# Minibinder design review: a YgjP-like target

The target was a YgjP-like metallopeptidase domain-containing protein from Halobacillus.

Target sequence: MPLIEIEQHPVSYQIERLEDIQFVKLYLDDLNGIKISAPASKPWDAVEAFLLKKADWIWEKWTNIHPDLYGVNEGERLPYLGRKYKLISETGQVQEPEFTFSKGKFIFTYPEHFTEEQMVTELTKCRDVWYKKKAEEKFPSLSESSVFIEEDHLRLGEKKADEILLNWRLIKRSKKEISRHIEDLKEEKTY

Starting binder: MFEIEKKEFKGDDFIVTGYVKNPKTGRPRYIILMFEIDAENEETRQRDAKKALKIAKEILKKQ

Predicted complex (target, then binder):
Amino acid sequence: MPLIEIEQHPVSYQIERLEDIQFVKLYLDDLNGIKISAPASKPWDAVEAFLLKKADWIWEKWTNIHPDLYGVNEGERLPYLGRKYKLISETGQVQEPEFTFSKGKFIFTYPEHFTEEQMVTELTKCRDVWYKKKAEEKFPSLSESSVFIEEDHLRLGEKKADEILLNWRLIKRSKKEISRHIEDLKEEKTY
Amino acid sequence: MFEIEKKEFKGDDFIVTGYVKNPKTGRPRYIILMFEIDAENEETRQRDAKKALKIAKEILKKQ
């Protein structure tokens, strides 16, 4: 599956070429992700160039639809399973930064020698690793189907045969909402 | 059932922002469509945008 880099993430997309269409169409779709349909006469490199030019637009639209998934308006509180919890950042006697959740609080502990820029960068990395691990732990319990996490797709999930792939960022939403997304994917009509 | 929230040009791209609402779940599924319009003049450009909008409605209706 081809990849495009959006906000420093590799994101998969679909391309199809059809004989009876007039327009290059770019889809940004909650359940199908990024898809391009192009006239069969259009060169592949021209279709891919069109997509690459739209990367910033794609990111803007996606984060406007799902601001909760990408940290928009997150302040001193971080979402987890539909609730928001305080984040405490502190220096400590650690060799590597740590990100933990305990007693209803997130705690980020980092070495004293970090610059502010290093602290922000490492917080983001550690937080996302923590979210991915929690998604791997929690998502399977929400369905009888096999559920796995999906990396770097601009969609909420995908149904494959007998498996469900979910955008790991959905761990930020309530279990009820996550379960609903799973059911929506099971009901998705294949083309 | 679908709704068109917005339609607009950005340069030569015609963009339709729509959603499909499942009445049982209540959650909208967003579908944004961008059509590359390669038109000679404004009259043809608007005619092509009308065609693109019609196509977008057909796509949304089928979802």
């Amino acid at each position: 599956m081809p990849l495009i880099e959006i906000e420093q993430h590799p994101v998969s997309y679909q391309i199809e070429r059809l004989e009876d269409i007039q327009f290059v169409k770019l889809y940004l779709d909650d359940l199908n992700g990024i898809k391009i349909s192009a006239p069969a006469s259009k060169p592949w490199d021209a279709v891919e160039a069109f997509l690459l030019k739209k990367a910033d637009w794609i990111w803007e639209k996606w984060t406007n639809i799902h601001p909760d998934l990408y940290g928009v308006n997150e302040g001193e509180r971080l979402p987890y399973l539909g609730r928001k919890y305080k984040l405490i950042s502190e220096t400590g006697q650690v060799q590597e930064p740590e990100f933990t959740f305990s007693k209803g609080k997130f705690i980020f502990t980092y070495p004293e020698h970090f610059t502010e820029e290093q602290m922000v960068t490492e917080l983001t990395k550690c937080r996302d690793v923590w979210y991915k691990k929690k998604a791997e732990e929690k998502f399977p319990s929400l369905s009888e189907s096999s559920v796995f996490i999906e990396e770097d797709h601009l969609r909420l999930g995908e149904k494959k045969a007998d498996e469900i792939l979910l955008n790991w960022r959905l761990i930020k939403r309530s279990k009820k909402e996550i379960s609903r997304h799973i059911e929506d994917l099971k009901e998705e009509k294949t083309y | 059932m679908f709704e068109i929230e917005k339609k607009e040009f950005k340069g030569d791209d015609f963009i339709v922002t729509g959603y499909v609402k499942n009445p049982k779940t209540g959650r909208p599924r967003y579908i944004i469509l961008m059509f590359e319009i390669d038109a000679e003049n404004e009259e043809t450009r608007q005619r092509d945008a009308k065609k693109a909008l019609k196509i977008a409605k057909e796509i949304l209706k089928k979802q």

All structures and binding effects described here were computed by a prediction model, not measured in a laboratory.

## 1. E36F and K51W

Binder E36 formed a salt bridge with target K42 and touched F50, while binder K51 lay against target F23. The mutant was predicted to weaken binding. Both aromatics kept the packing, but the salt bridge disappeared, as did binder D48's hydrogen bond to target Q22. Those polar losses may explain the decline.

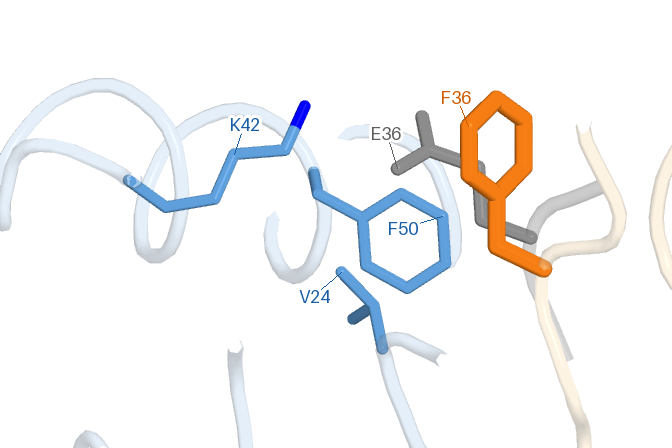
E36F beside target V24, K42 and F50, with the old side chain gray, the new one orange and target residues blue. Here and below, any dashes link polar atoms that lie close in one sampled model; some don't hold up in repeat predictions, and the text doesn't count them.

## 2. L33I

L33, on the binder's third strand, rested against target Y27. Isoleucine was predicted to strengthen binding, and this mutant became the incumbent. It touched the same tyrosine, so the contacts offered no explanation, although isoleucine's branched, nonpolar side chain generally suits strands.

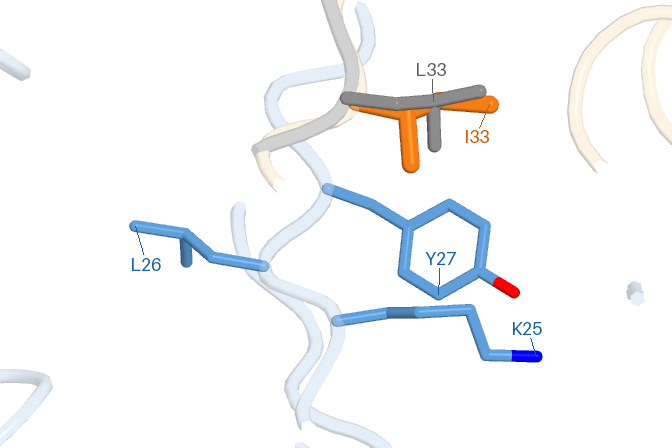
L33I near target K25, L26 and Y27.

## 3. I33L, M34A and K51R

Binder I33 and K51 touched target Y27 and F23, respectively, while binder M34 sat among target L26, F50, K54 and W57. Together, the replacements were predicted to weaken binding. Binder R51 gained a hydrogen bond to target Q22, but the alanine packed only against target W57. An underfilled pocket plausibly added to the cost of reversing L33I.

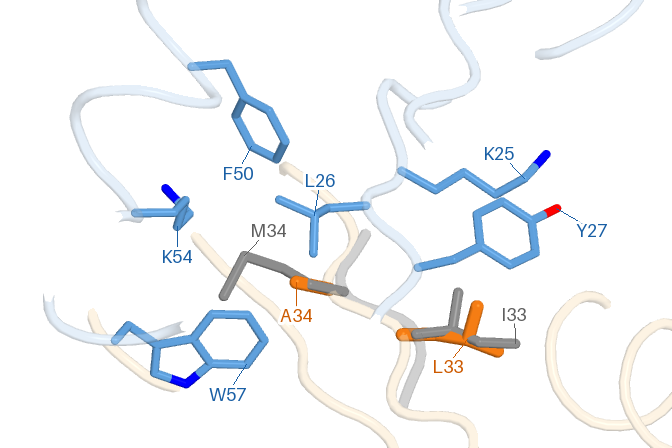
M34A and I33L with target L26, Y27, F50, K54 and W57.

## 4. I33T

Binder I33, next to target Y27, became threonine. This was predicted to weaken binding. Threonine still reached the tyrosine and branches like isoleucine, suggesting that nonpolar surface mattered alongside shape.

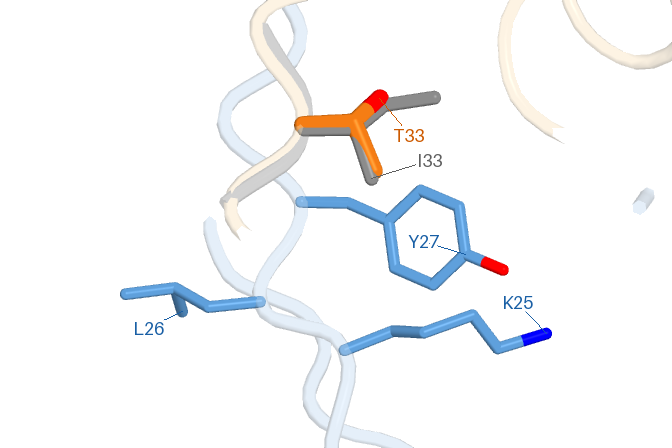
I33T beside target K25, L26 and Y27.

## 5. I32W

Binder I32 paired its backbone with target L28 and also touched W57, K61 and I65. Tryptophan left predicted binding about the same and was not kept. It preserved those contacts; elsewhere, new salt bridges to target D184 and E187 may have offset lost hydrogen bonds to target D30.

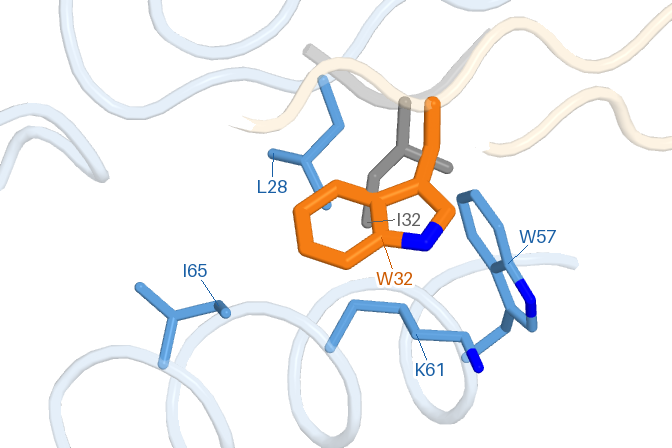
I32W among target L28, W57, K61 and I65.

## 6. R27Y, Y30K and I59E

On the binder's third strand, R27 lay against the similarly charged target R173, and Y30 contacted target D30 and I65. In its helix, I59 touched target Y27 and Y191. The combination was predicted to strengthen binding, and all three replacements entered the incumbent.

Binder Y27 hydrogen-bonded to target D30 and packed against L156, H181 and D184. Binder E59 formed a salt bridge with target K25 and a hydrogen bond with target Y27, while binder K30 kept the existing backbone bonds. Relieved repulsion and new polar partners probably helped, though no replacement was tested alone.

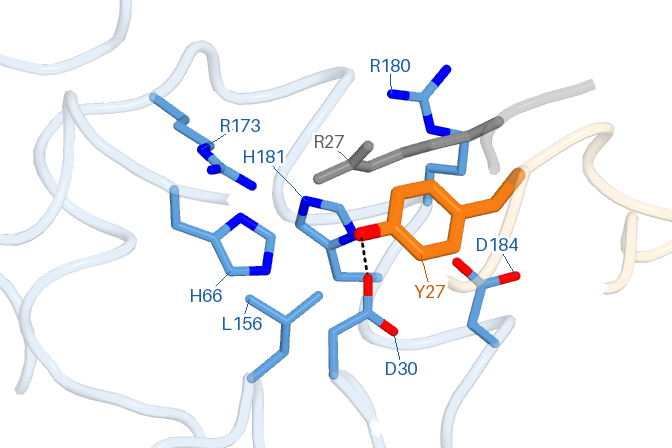
R27Y with target D30, L156, R173, H181 and D184.

## 7. N22G, Y27E and D48N

Binder N22, Y27 and D48 hydrogen-bonded to target D184, D30 and Q22, respectively. Replacing them was predicted to weaken binding. All three bonds vanished, along with the backbone pairing to target D30, and the glutamate touched only target R180. Any of these losses could have contributed.

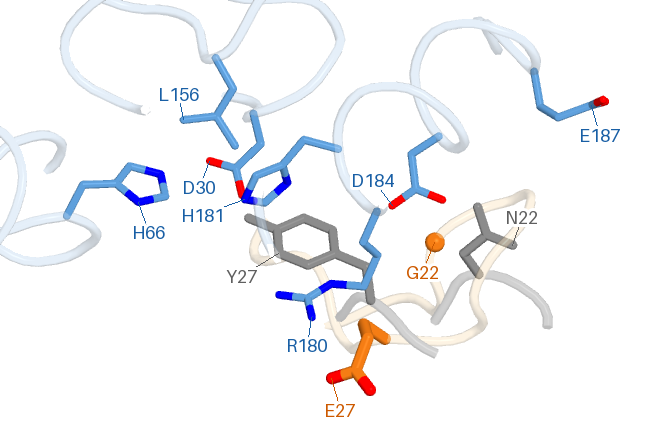
Y27E and N22G near target D30, R180, H181 and D184.

## 8. K10E

K10, on the binder's first strand, leaned against target W57. Reversing its charge made little difference to predicted binding, so lysine stayed. Glutamate gained a hydrogen bond to target W57 and a salt bridge with K61, perhaps only repaying the cost of shedding water.

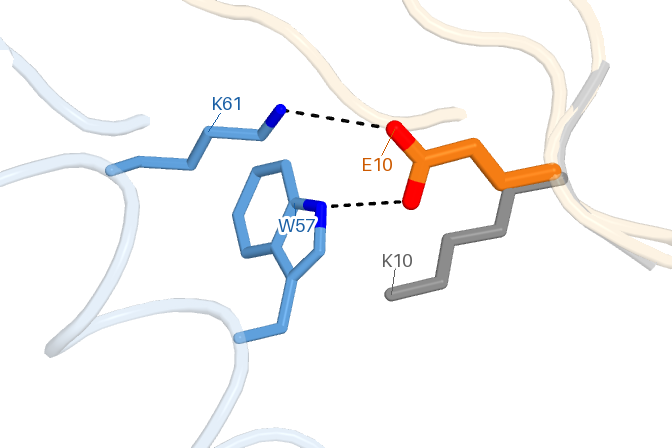
K10E beside target W57 and K61.

## 9. E8A and R29F

Binder E8 only grazed target K61, whereas binder R29 formed salt bridges with target D29 and E188 and touched L31. This pair was predicted to weaken binding. Alanine made no lasting contact, and phenylalanine packed against target L31 and D184. Losing the arginine's salt bridges seemed the likelier cause.

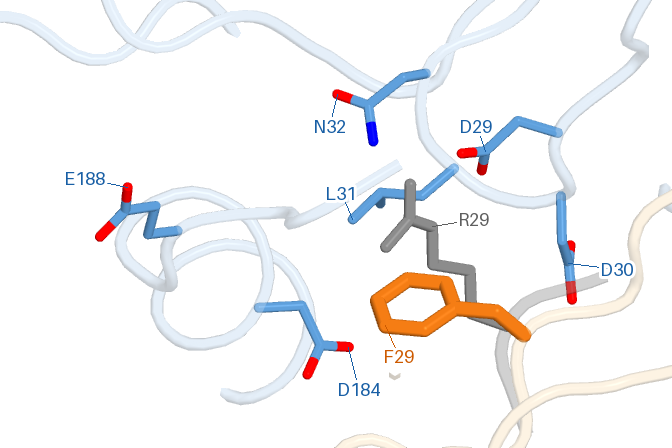
R29F among target D29, L31, D184 and E188.

## 10. I32K and F35W

Binder I32 packed against target L28, W57 and K61, and binder F35 against target F23 and K25. The mutant was predicted to weaken binding. Lysine lost the packing on target L28 and brought positive charge near K61, while tryptophan lost target F23. Poorer nonpolar packing on either face of the strand could have been responsible.

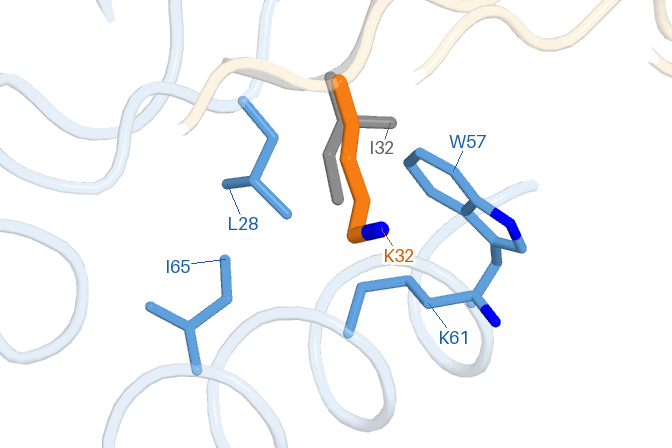
I32K with target L28, W57, K61 and I65.

## 11. A52M and E59K

In the binder's helix, A52 brushed target F23, and binder E59 bonded to target K25 and Y27. Changing both was predicted to weaken binding. Methionine reached target F23, but lysine lost both of the glutamate's partners, probably because a positive charge suited target K25 poorly.

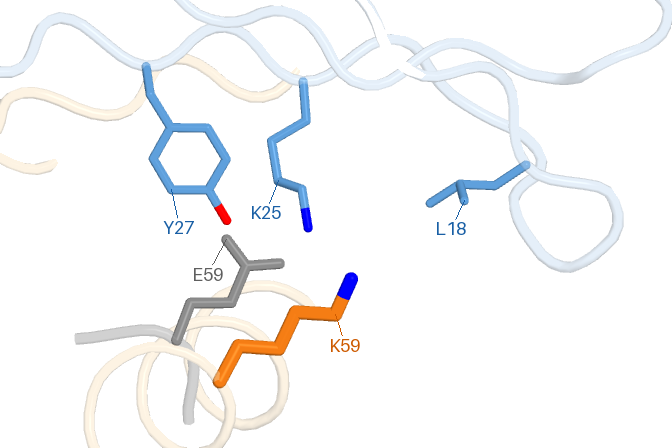
E59K near target L18, K25 and Y27.

## 12. N41S

Binder N41 occupied a loop with no persistent target contact. Predicted binding was essentially unchanged, and the incumbent stood. Serine found no partner either, consistent with a position outside the interface.

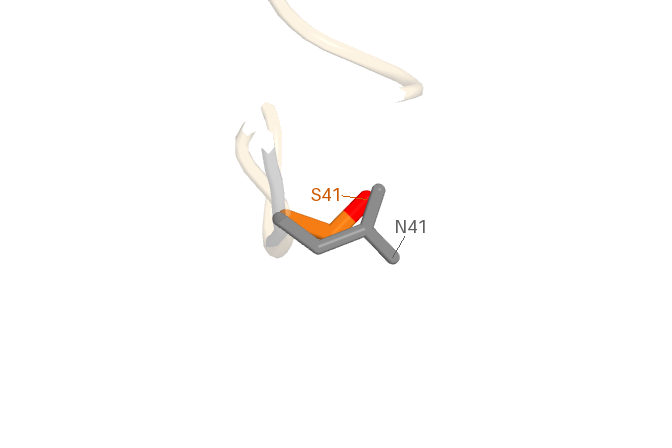
N41S, with no target residue close enough to show.

## 13. Y27R, D48E and E59I

Binder Y27 hydrogen-bonded to target D30, binder D48 to target Q22, and binder E59 engaged target K25 and Y27. These replacements were predicted to weaken binding greatly. All those polar bonds were lost. Arginine formed salt bridges with target E183 and D184 but sat against the positive R180. The result suggested that the incumbent's tyrosine and glutamate mattered, though D48E may have shared the blame.

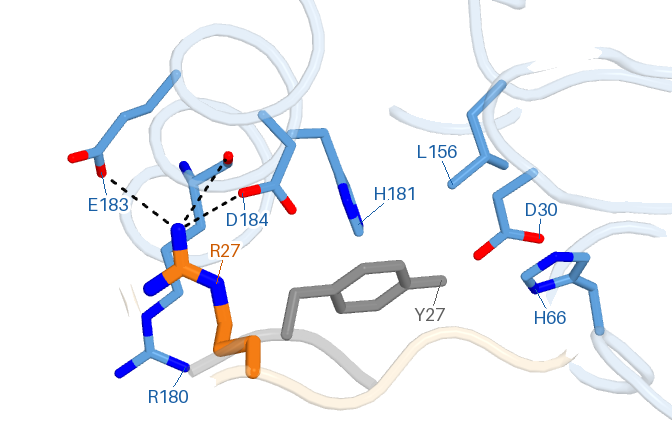
Y27R among target D30, R180, E183 and D184.

## 14. E36A

Binder E36 paired its backbone with target V24 and touched F50. Alanine was predicted to leave binding about level and was not adopted. Both contacts survived, implying that the incumbent did not need an acid here.

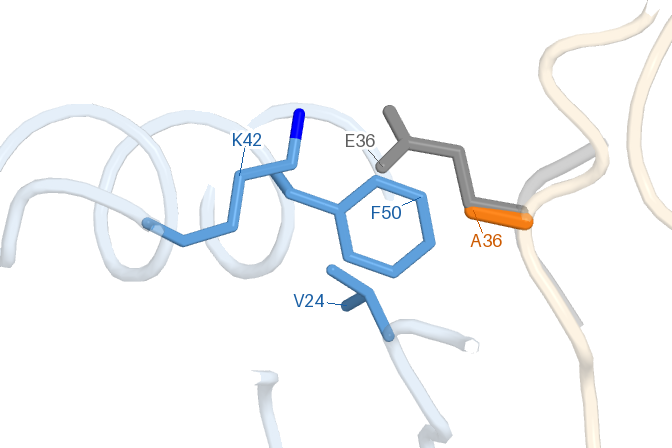
E36A beside target V24, K42 and F50.

## 15. F35E

Binder F35 lay across target F23 and K25. Glutamate was predicted to weaken binding. It touched both and added a salt bridge with target K25, but neighboring binder E36 lost its backbone bond to target V24. The phenyl ring may have helped seat this end of the strand.

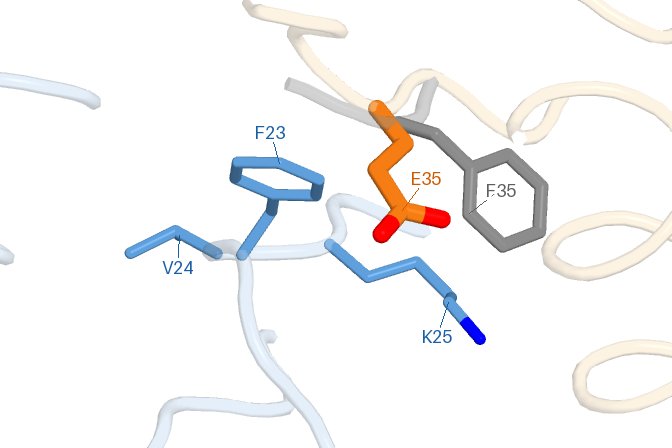
F35E with target F23, V24 and K25.

## 16. R29K and M34L

Binder R29 bridged target D29 and E188, while binder M34 contacted target L26, F50, K54 and W57. The two replacements were predicted to weaken binding. Lysine kept both salt bridges, but leucine lost packing against target L26, and binder K30 lost its backbone pairing with target D30. The strand may have shifted, through either replacement.

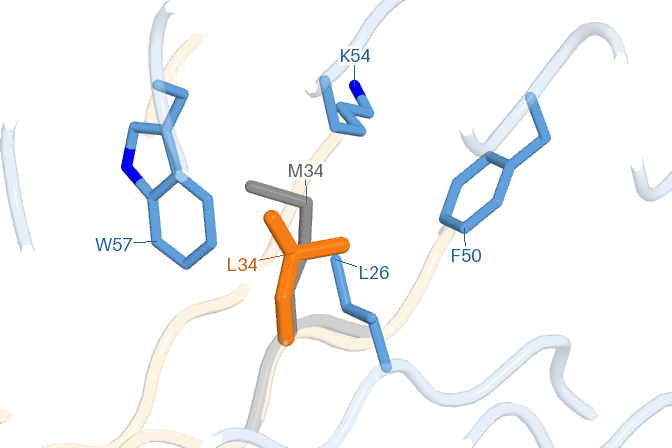
M34L among target L26, F50, K54 and W57.

## 17. E8D

Binder E8, on the first strand, made only marginal contact with target K61. Shortening it had no clear effect on predicted binding, so glutamate remained. Aspartate had no stable partner, suggesting that the contact had contributed little.

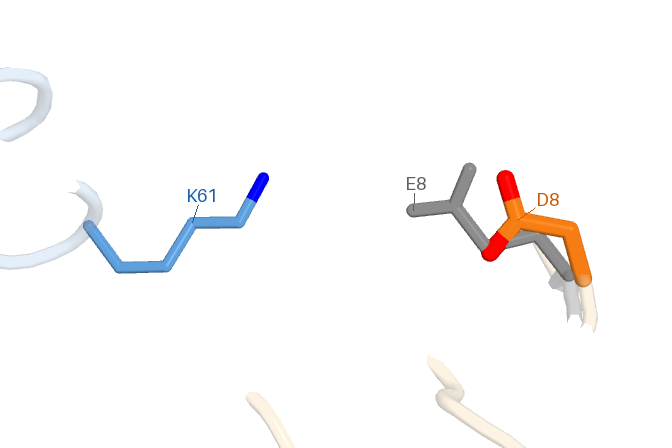
E8D near target K61.

## 18. M34L and E36N

Binder M34 occupied the pocket of target L26, F50, K54 and W57, and binder E36 contacted target V24 and F50. This mutant was predicted to strengthen binding and became the incumbent. Both new residues kept those partners, leaving the gain unexplained by contacts. Leucine packed against target L26 here, unlike in mutant 16, so its fit probably depended on the surrounding residues.

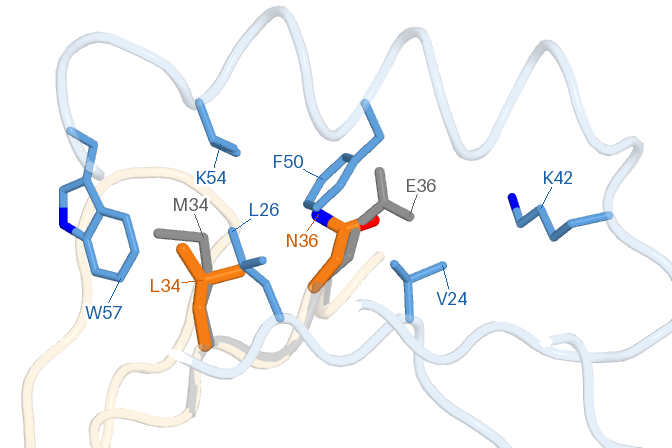
M34L and E36N with target V24, L26, F50, K54 and W57.

## The final design and what the predictions favored

Mutant 18 was the best overall, carrying R27Y, Y30K, L33I, M34L, E36N and I59E. Together, these were predicted to strengthen binding greatly over the starting design.

Final binder: MFEIEKKEFKGDDFIVTGYVKNPKTGYPRKIIILFNIDAENEETRQRDAKKALKIAKEELKKQ

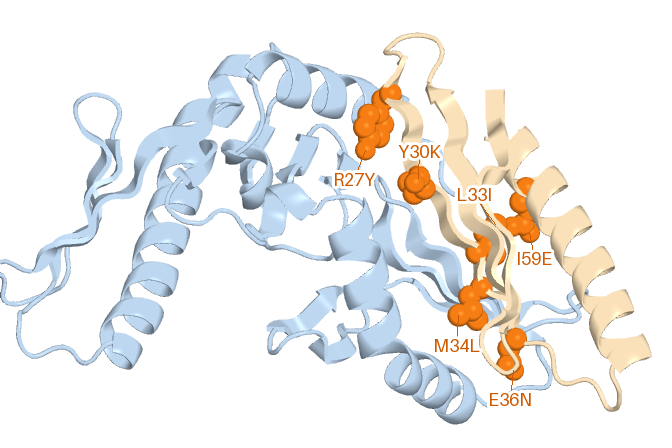
The final complex, with the target pale blue, the binder pale orange and side chains that differ from the start as orange spheres.

The predictions favored a binder strand whose positions 30, 32, 34 and 36 paired with the backbone of target D30, L28, L26 and V24. Its central side chains were best kept nonpolar: isoleucine or tryptophan at 32, isoleucine at 33, leucine or methionine at 34, and phenylalanine at 35. Leucine at 34 was favored when paired with asparagine at 36.

Around that strand, the preferred designs placed tyrosine at 27 against target D30, arginine at 29 between target D29 and E188, aspartate at 48 near target Q22, and glutamate at 59 beside target K25 and Y27. Those preferences were inferred from combined replacements.

Single replacements argued against threonine at binder position 33 and glutamate at 35. Combined ones cautioned against charge at 27 or 32, alanine at 34 and lysine at 59. An added salt bridge did not reliably strengthen predicted binding, especially when backbone pairing was lost.